Q: The target is a bacterial DOPA-dioxygenase-like protein, and the binder is a nanobody, numbered sequentially along its chain.

Target sequence: MNKKTDITGFHAHIYFDTVSREAAARIREGLGAKFDVRLGRWHEQRVGPHPKSMYQVAFLPHQFGEVVPWLMVNREGLDILVHPETGDDVKDHTDNSLWLGEKLPLNIEFLQRLKTI

Starting nanobody: QVQLQESGGGLVQPGGSLRLSCAASGFTISDYAMSWVRQAPGEGREWVSGISASGRFIDYADSVKGRFTIARDNVKNTLYLLMDSLKSDDTAVYYCAKAKGGAWGYDDNEYASWGQGTQVTVSS

Backbone model:
């Protein structure tokens, strides 16, 4: 009874550093202008499992076919994690993840500690 | 020409209620994300609430969650903020802001247009 895979939404994480901050801002402006998505706050310092600066974009399952292709061709070389929301954060950031560009080393141990019984 | 006109502010006692209105002209309000943003005396602007173009995403700042409700009337082309259980900390000028597209942001530079603001004062 442990295989119930309902995708209620998706997150994209746009990773950046000091040099690429302006590219991240252009991507963010494009996403907000073209799509009815939820833009998260800028995280200039590392938060959660994320190894560098990023912001999150939340979107619905029916938007996947519009948002993700747009990111593929408009990411300006930035690395992007796309993952579903299934209720299993560890799997969503590992087995269920999609990377645009280079796969970055996430702090999976952080996610495992939050998964309490 | 895009214009946003806020109204409905005033002086209220703590625990009171107000309804702010933002009449929009020059664009269709349901084509854009809209937000309420406030500025208390001597402070920077604080994002209060947003509604996406489709209305599917609605959110509130933690400081107002459970007390404020964002709504819009697409026929009247008007955005509302229903404020209940008002506190002195809610005293501010409240601005209506039009995003550049279907999603709101948290920084001032993510908005294309702003109203002139309406004053809300919560005082005993």
């Amino acid at each position: 009874m442990n295989k119930k895979t309902d995708i209620t939404g998706f997150h994209a994480h746009i990773y950046f550093d000091t040099v690429s901050r302006e590219a991240a801002a252009r991507i963010r402006e494009g996403l907000g202008a073209k799509f009815d998505v939820r833009l998260g706050r800028w995280h200039e310092q590392r938060v959660g499992p994320h190894p560098k600066s990023m912001y999150q974009v939340a979107f619905l399952p029916h938007q996947f076919g519009e948002v993700v292709p747009w990111l593929m061709v408009n990411r300006e070389g930035l690395d992007i994690l796309v993952h579903p929301e299934t209720g299993d954060d560890v799997k969503d950031h590992t087995d269920n993840s999609l990377w645009l560009g280079e796969k970055l080393p996430l702090n999976i141990e952080f996610l495992q500690r939050l998964k309490t019984i | 020409q895009v214009q946003l006109q806020e109204s409905g502010g005033g002086l209220v006692q703590p625990g009171g209620s107000l309804r702010l209105s933002c009449a929009a002209s020059g664009f269709t309000i349901s084509d854009y994300a809209m937000s309420w943003v406030r500025q208390a005396p001597g402070e920077g602007r604080e994002w209060v609430s947003g509604i996406s173009a489709s209305g599917r995403f609605i959110d509130y700042a933690d400081s107002v969650k459970g007390r404020f409700t964002i709504a819009r009337d697409n026929v009247k082309n008007t955005l509302y903020l229903l404020m209940d259980s008002l506190k002195s900390d809610d005293t501010a000028v409240y601005y209506c802001a039009k995003a550049k597209g279907g999603a709101w942001g948290y920084d001032d530079n993510e908005y294309a247009s702003w109203g002139q603001g309406t004053q809300v004062t919560v005082s005993s």

Where on the target does it sit?

A: Mainly on the helix carrying R28 and G32 and the loop that follows, from F35 to W42, with L60 nearby. The nanobody reaches this site with its CDR2 and CDR3 loops. All structures and outcomes here are computed, with nothing measured in a lab. Each mutant is compared with the baseline, the best design so far.

Q: What does A103S in CDR3 do?

A: It scores below the baseline. The binder's A103 makes a backbone hydrogen bond with target G32 and nestles against G32, V37 and L39. Serine yields no reliable binding pose, so its contacts are unknown, but a hydroxyl probably suits this greasy patch less well than a plain methyl group.

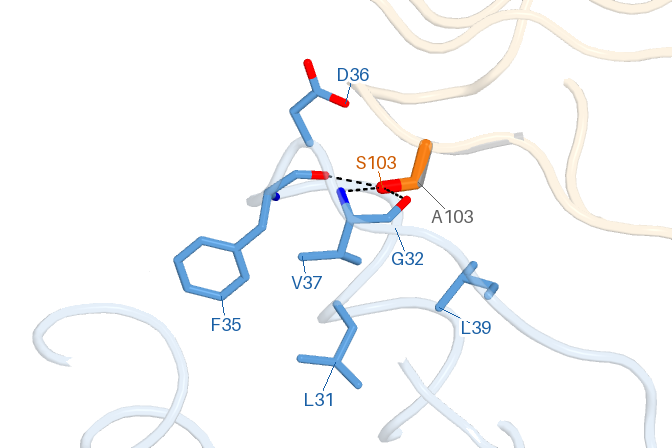
A103S, with the old side chain in gray, the new one in orange, and target residues including G32, V37 and L39 in blue. Throughout, dashed lines are the polar contacts of just the one model drawn; only those that persist from model to model count as bonds in the text.

Q: And D107E, further along CDR3?

A: The mutant scores about level and is not kept. Aspartate only grazes the target's W42, while the longer glutamate rests against it, apparently to little benefit.

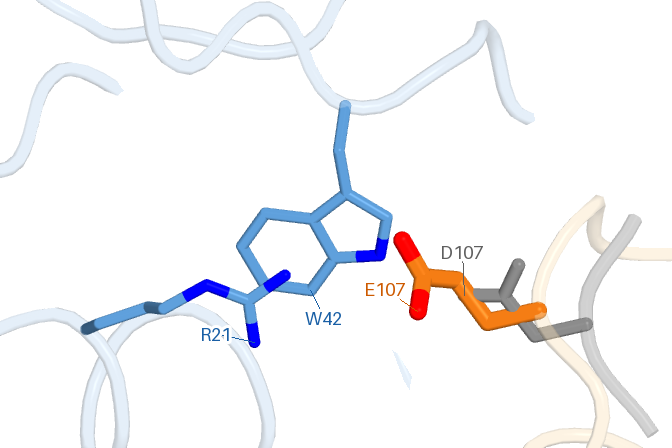
D107E beside target residues R21 and W42.

Q: How does A103T fare?

A: It is expected to be a much weaker binder. Alanine's fit against target G32, V37 and L39 gives way to a complex too uncertain to interpret. Threonine is polar like serine and also branched, which suggests that this spot needs something both small and nonpolar.

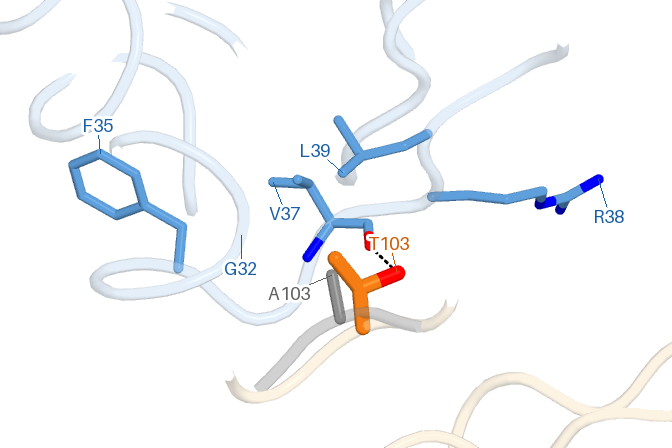
A103T with target residues G32, V37 and L39.

Q: What about its neighbor, with G102K?

A: This scores far above the starting design and becomes the baseline. Glycine offers just a backbone hydrogen bond to target G32. Lysine keeps that bond and lays its side chain along target K34, F35 and D36. The salt bridge from binder K100 to target E29 disappears, but the added packing plausibly outweighs it. In CDR2, the backbone of A53 also gains a hydrogen bond to target D36.

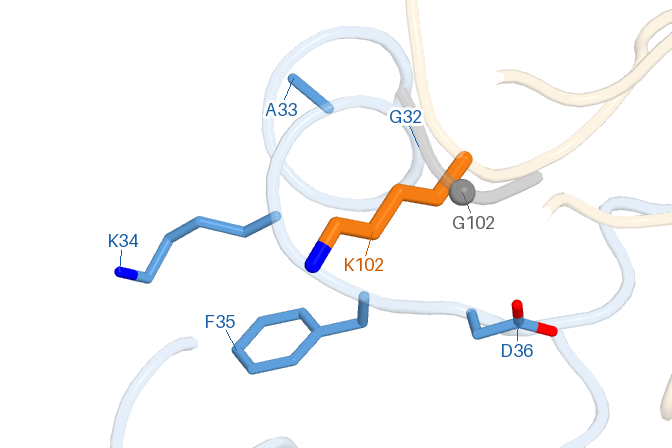
G102K alongside the target stretch from G32 to D36.

Q: With K102 in place, what does D107E do?

A: Again the prediction hardly moves, so D107 stays. Glutamate turns a glancing contact with target W42 into packing and forms a salt bridge with target R21, while binder D59 pairs with target R38. Such charge pairs may only just repay the cost of shedding their water.

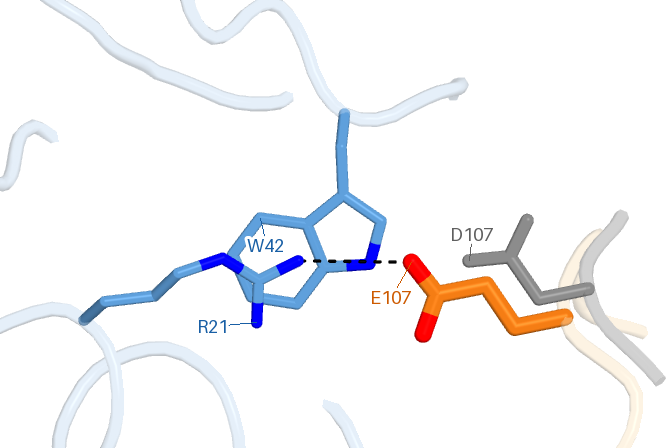
D107E near R21 and W42 of the target.

Q: What happens with Y106N?

A: Predicted binding is much weaker. This CDR3 tyrosine lies against target G40 and R41, whereas asparagine merely brushes R41. A broad ring can cover the backbone that a glycine leaves exposed, and a short amide probably cannot replace it. Binder D59 gains its bridge to target R38 without rescuing the mutant.

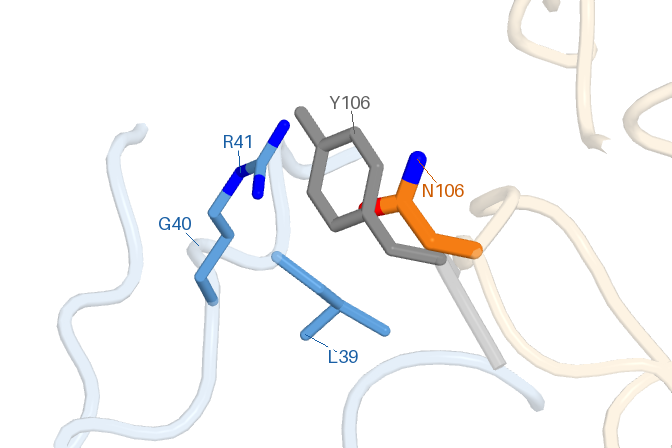
Y106N with target residues L39, G40 and R41.

Q: Over in CDR2, how does G55Y compare?

A: It scores below the baseline. Glycine and tyrosine alike have only marginal contact with target D36, so the ring adds no real packing. Binder A53 loses its backbone hydrogen bond to D36, which may mean that the bulky ring disturbs the loop.

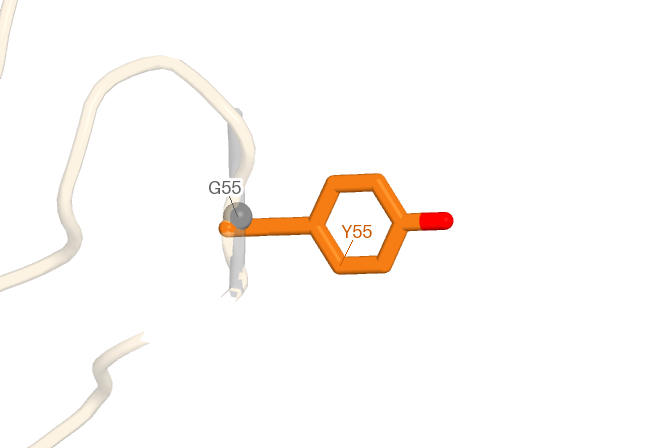
G55Y, with no target residue close enough to be drawn.

Q: And F57E?

A: A much weaker binder is expected. In CDR2, F57 spreads across target D36, V37, R38 and L60, while glutamate scarcely reaches D36 and R38. The likely costs are lost hydrophobic packing and a negative charge close to D36, which also loses its bond to binder A53. New contacts from binder D59 to target R38 and from binder A103 to target G32 do not compensate.

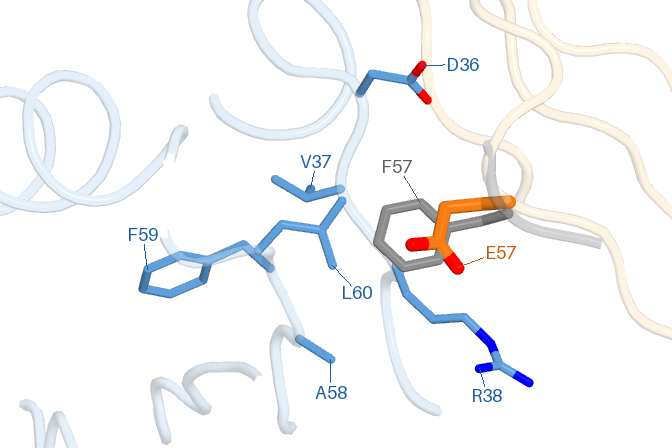
F57E among target residues D36, V37, R38 and L60.

Q: What is the effect of S52H?

A: The mutant falls far below the baseline. The binder's S52 hydrogen bonds to target D36. Histidine does too, and it also leans on R38, but the surrounding contacts shift. Binder A53 and S54 lose their backbone bonds to D36, and F57 comes off target V37, even as binder R56 and D59 gain salt bridges to D36 and R38, respectively. The larger side chain seems to spoil the close fit of CDR2.

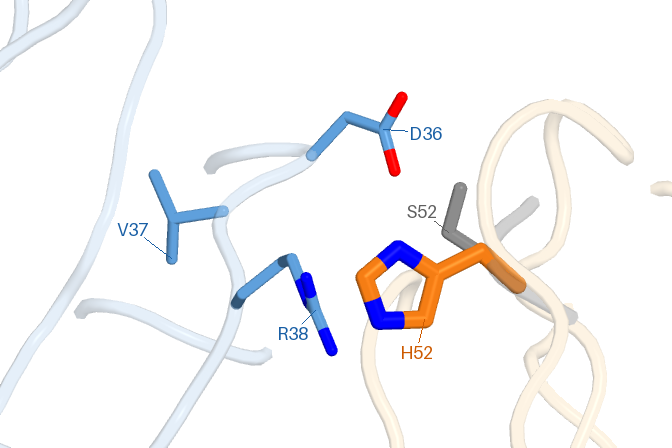
S52H with target residues D36, V37 and R38.

Q: Back in CDR3, what does G105A do?

A: It is expected to be a weaker binder. Glycine just skims target R28, and alanine skims both R28 and L39. Binder D59 and A103 gain contacts with target R38 and G32, respectively, while binder A53 loses its bond to D36. These changes offer no clear cause, though the loop may need glycine's small size or backbone freedom.

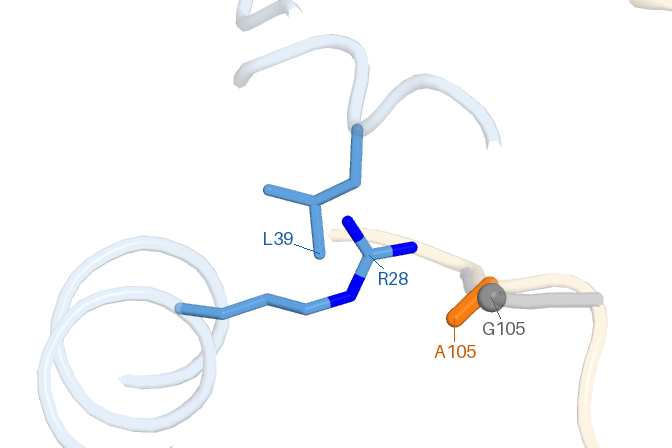
G105A near target residues R28 and L39.

Q: How about K102I?

A: That scores far below the baseline. Isoleucine retains the backbone bond to target G32 and the packing on K34, F35 and D36, so its own contacts do not explain the drop. Binder R56, D59 and A103 even gain contacts, but A53 and S54 lose their backbone bonds to target D36. Perhaps a flexible, positive lysine suits the neighborhood of that aspartate better than a branched, nonpolar residue.

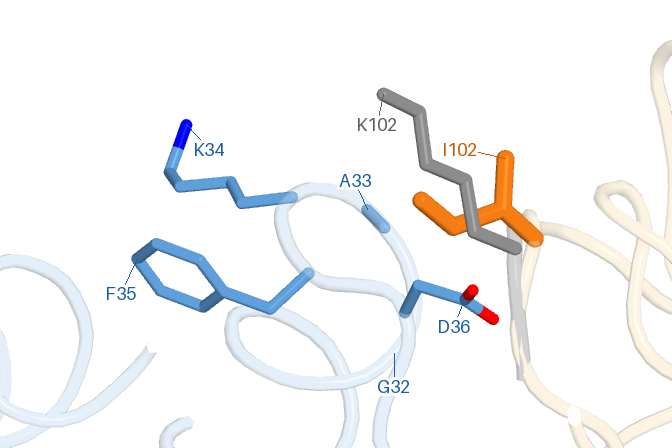
K102I with target residues G32, K34, F35 and D36.

Q: What comes of G105I?

A: Binding is predicted to be much weaker. Glycine sits at the fringe of target R28, and with isoleucine the nanobody cannot be placed with confidence. Alongside the milder loss with alanine, this suggests that the position tolerates bulk poorly.

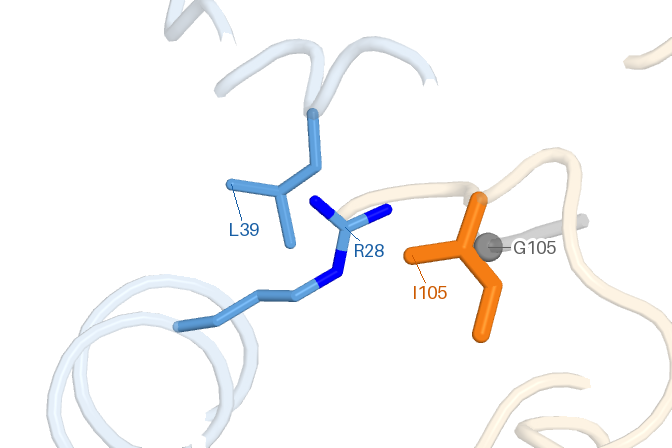
G105I beside R28 and L39 of the target.

Q: And A53K in CDR2?

A: It scores about the same as the baseline, and alanine stays. The backbone bond to target D36 fades to a slight contact, while binder K102 gains a hydrogen bond to the backbone of target K34. The two may offset each other, and losing the A53 bond need not by itself explain the other mutants' declines.

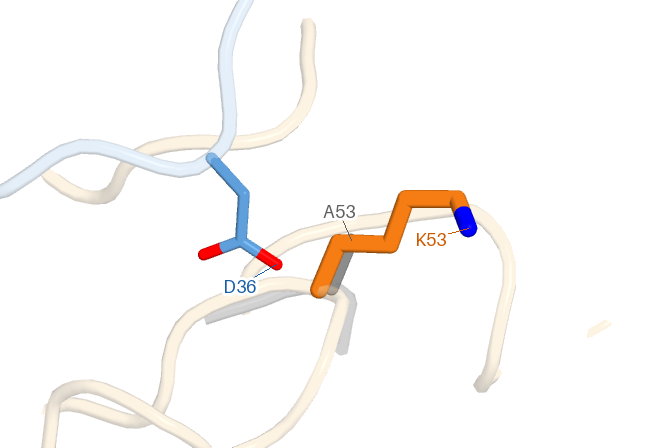
A53K with target residue D36.

Q: Where does S52R land?

A: Far below the baseline. Serine hydrogen bonds to target D36, but arginine gives no dependable pose to compare. Although arginine could in principle pair with aspartate, this result and the histidine one both point to a lack of room.

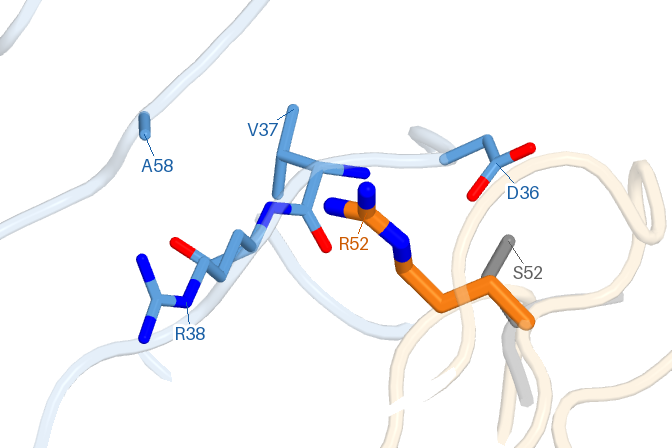
S52R with target residues D36, V37, R38 and A58.

Q: What does R56A do?

A: It is expected to be a stronger binder and becomes the baseline, with K102 retained. This CDR2 arginine rests on target L60, whereas alanine only brushes D36 and L60. Less contact does not readily explain a gain. Possibly, removing a long, charged side chain lets the rest of the loop settle more comfortably.

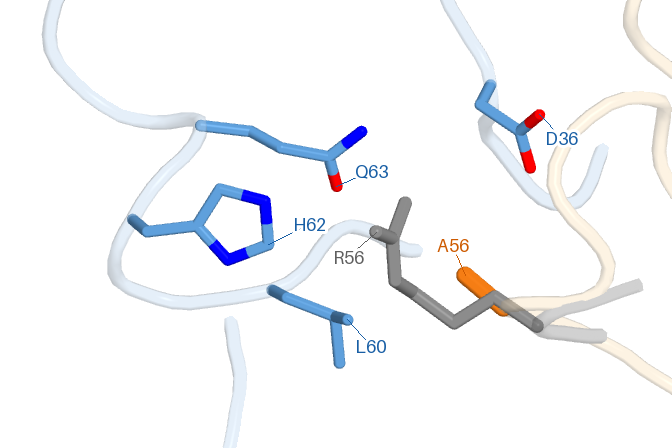
R56A with target residues D36, L60, H62 and Q63.

Q: On that baseline, what about G55K?

A: The two score about alike, so glycine remains. Neither residue makes more than faint contact with target D36. Since lysine is tolerated here, the earlier loss with tyrosine may reflect its ring or the different neighbor at position 56, more than a strict need for glycine.

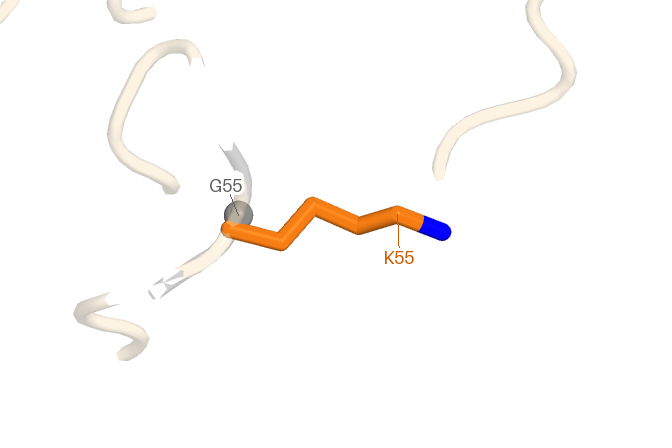
G55K, with no target residue near enough to show.

Q: Which design is best overall?

A: G102K+R56A, which scores far above the start and has a confidently predicted interface.

Its sequence: QVQLQESGGGLVQPGGSLRLSCAASGFTISDYAMSWVRQAPGEGREWVSGISASGAFIDYADSVKGRFTIARDNVKNTLYLLMDSLKSDDTAVYYCAKAKGKAWGYDDNEYASWGQGTQVTVSS

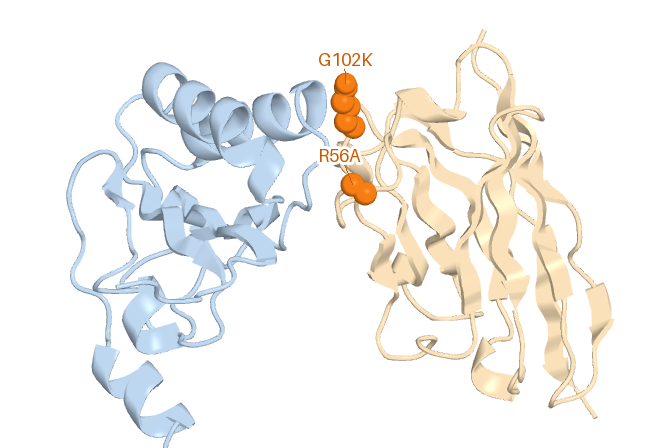
The whole final complex, with the target in pale blue, the binder in pale orange, and the G102K+R56A side chains as orange spheres.

Q: What does this target want from a binder?

A: The predictions favor a close fit around target D36, with hydrogen bonds from the binder's small S52 and S54 and the backbone of A53. They also favor aromatic rings along the target loop: binder F57 over D36 to R38 and the nearby A58 to L60, and binder Y106 over G40 and R41. At target G32, binder positions 102 and 103 supply backbone bonds. Of the residues compared, lysine does best at 102, lying on target K34 and F35, and alanine at 103, against V37 and L39. Binder W104 also lies against target R38, and binder E110 pairs with target R28, though no substitution tests either.

Alanine is favored over arginine at binder position 56, and glycine over larger residues at 105. The predictions argue against bulk at 52, hydroxyl groups at 103, isoleucine at 102, tyrosine at 55, and trading the rings at 57 or 106 for smaller polar groups. Extra salt bridges appear to count for little beside a snug fit.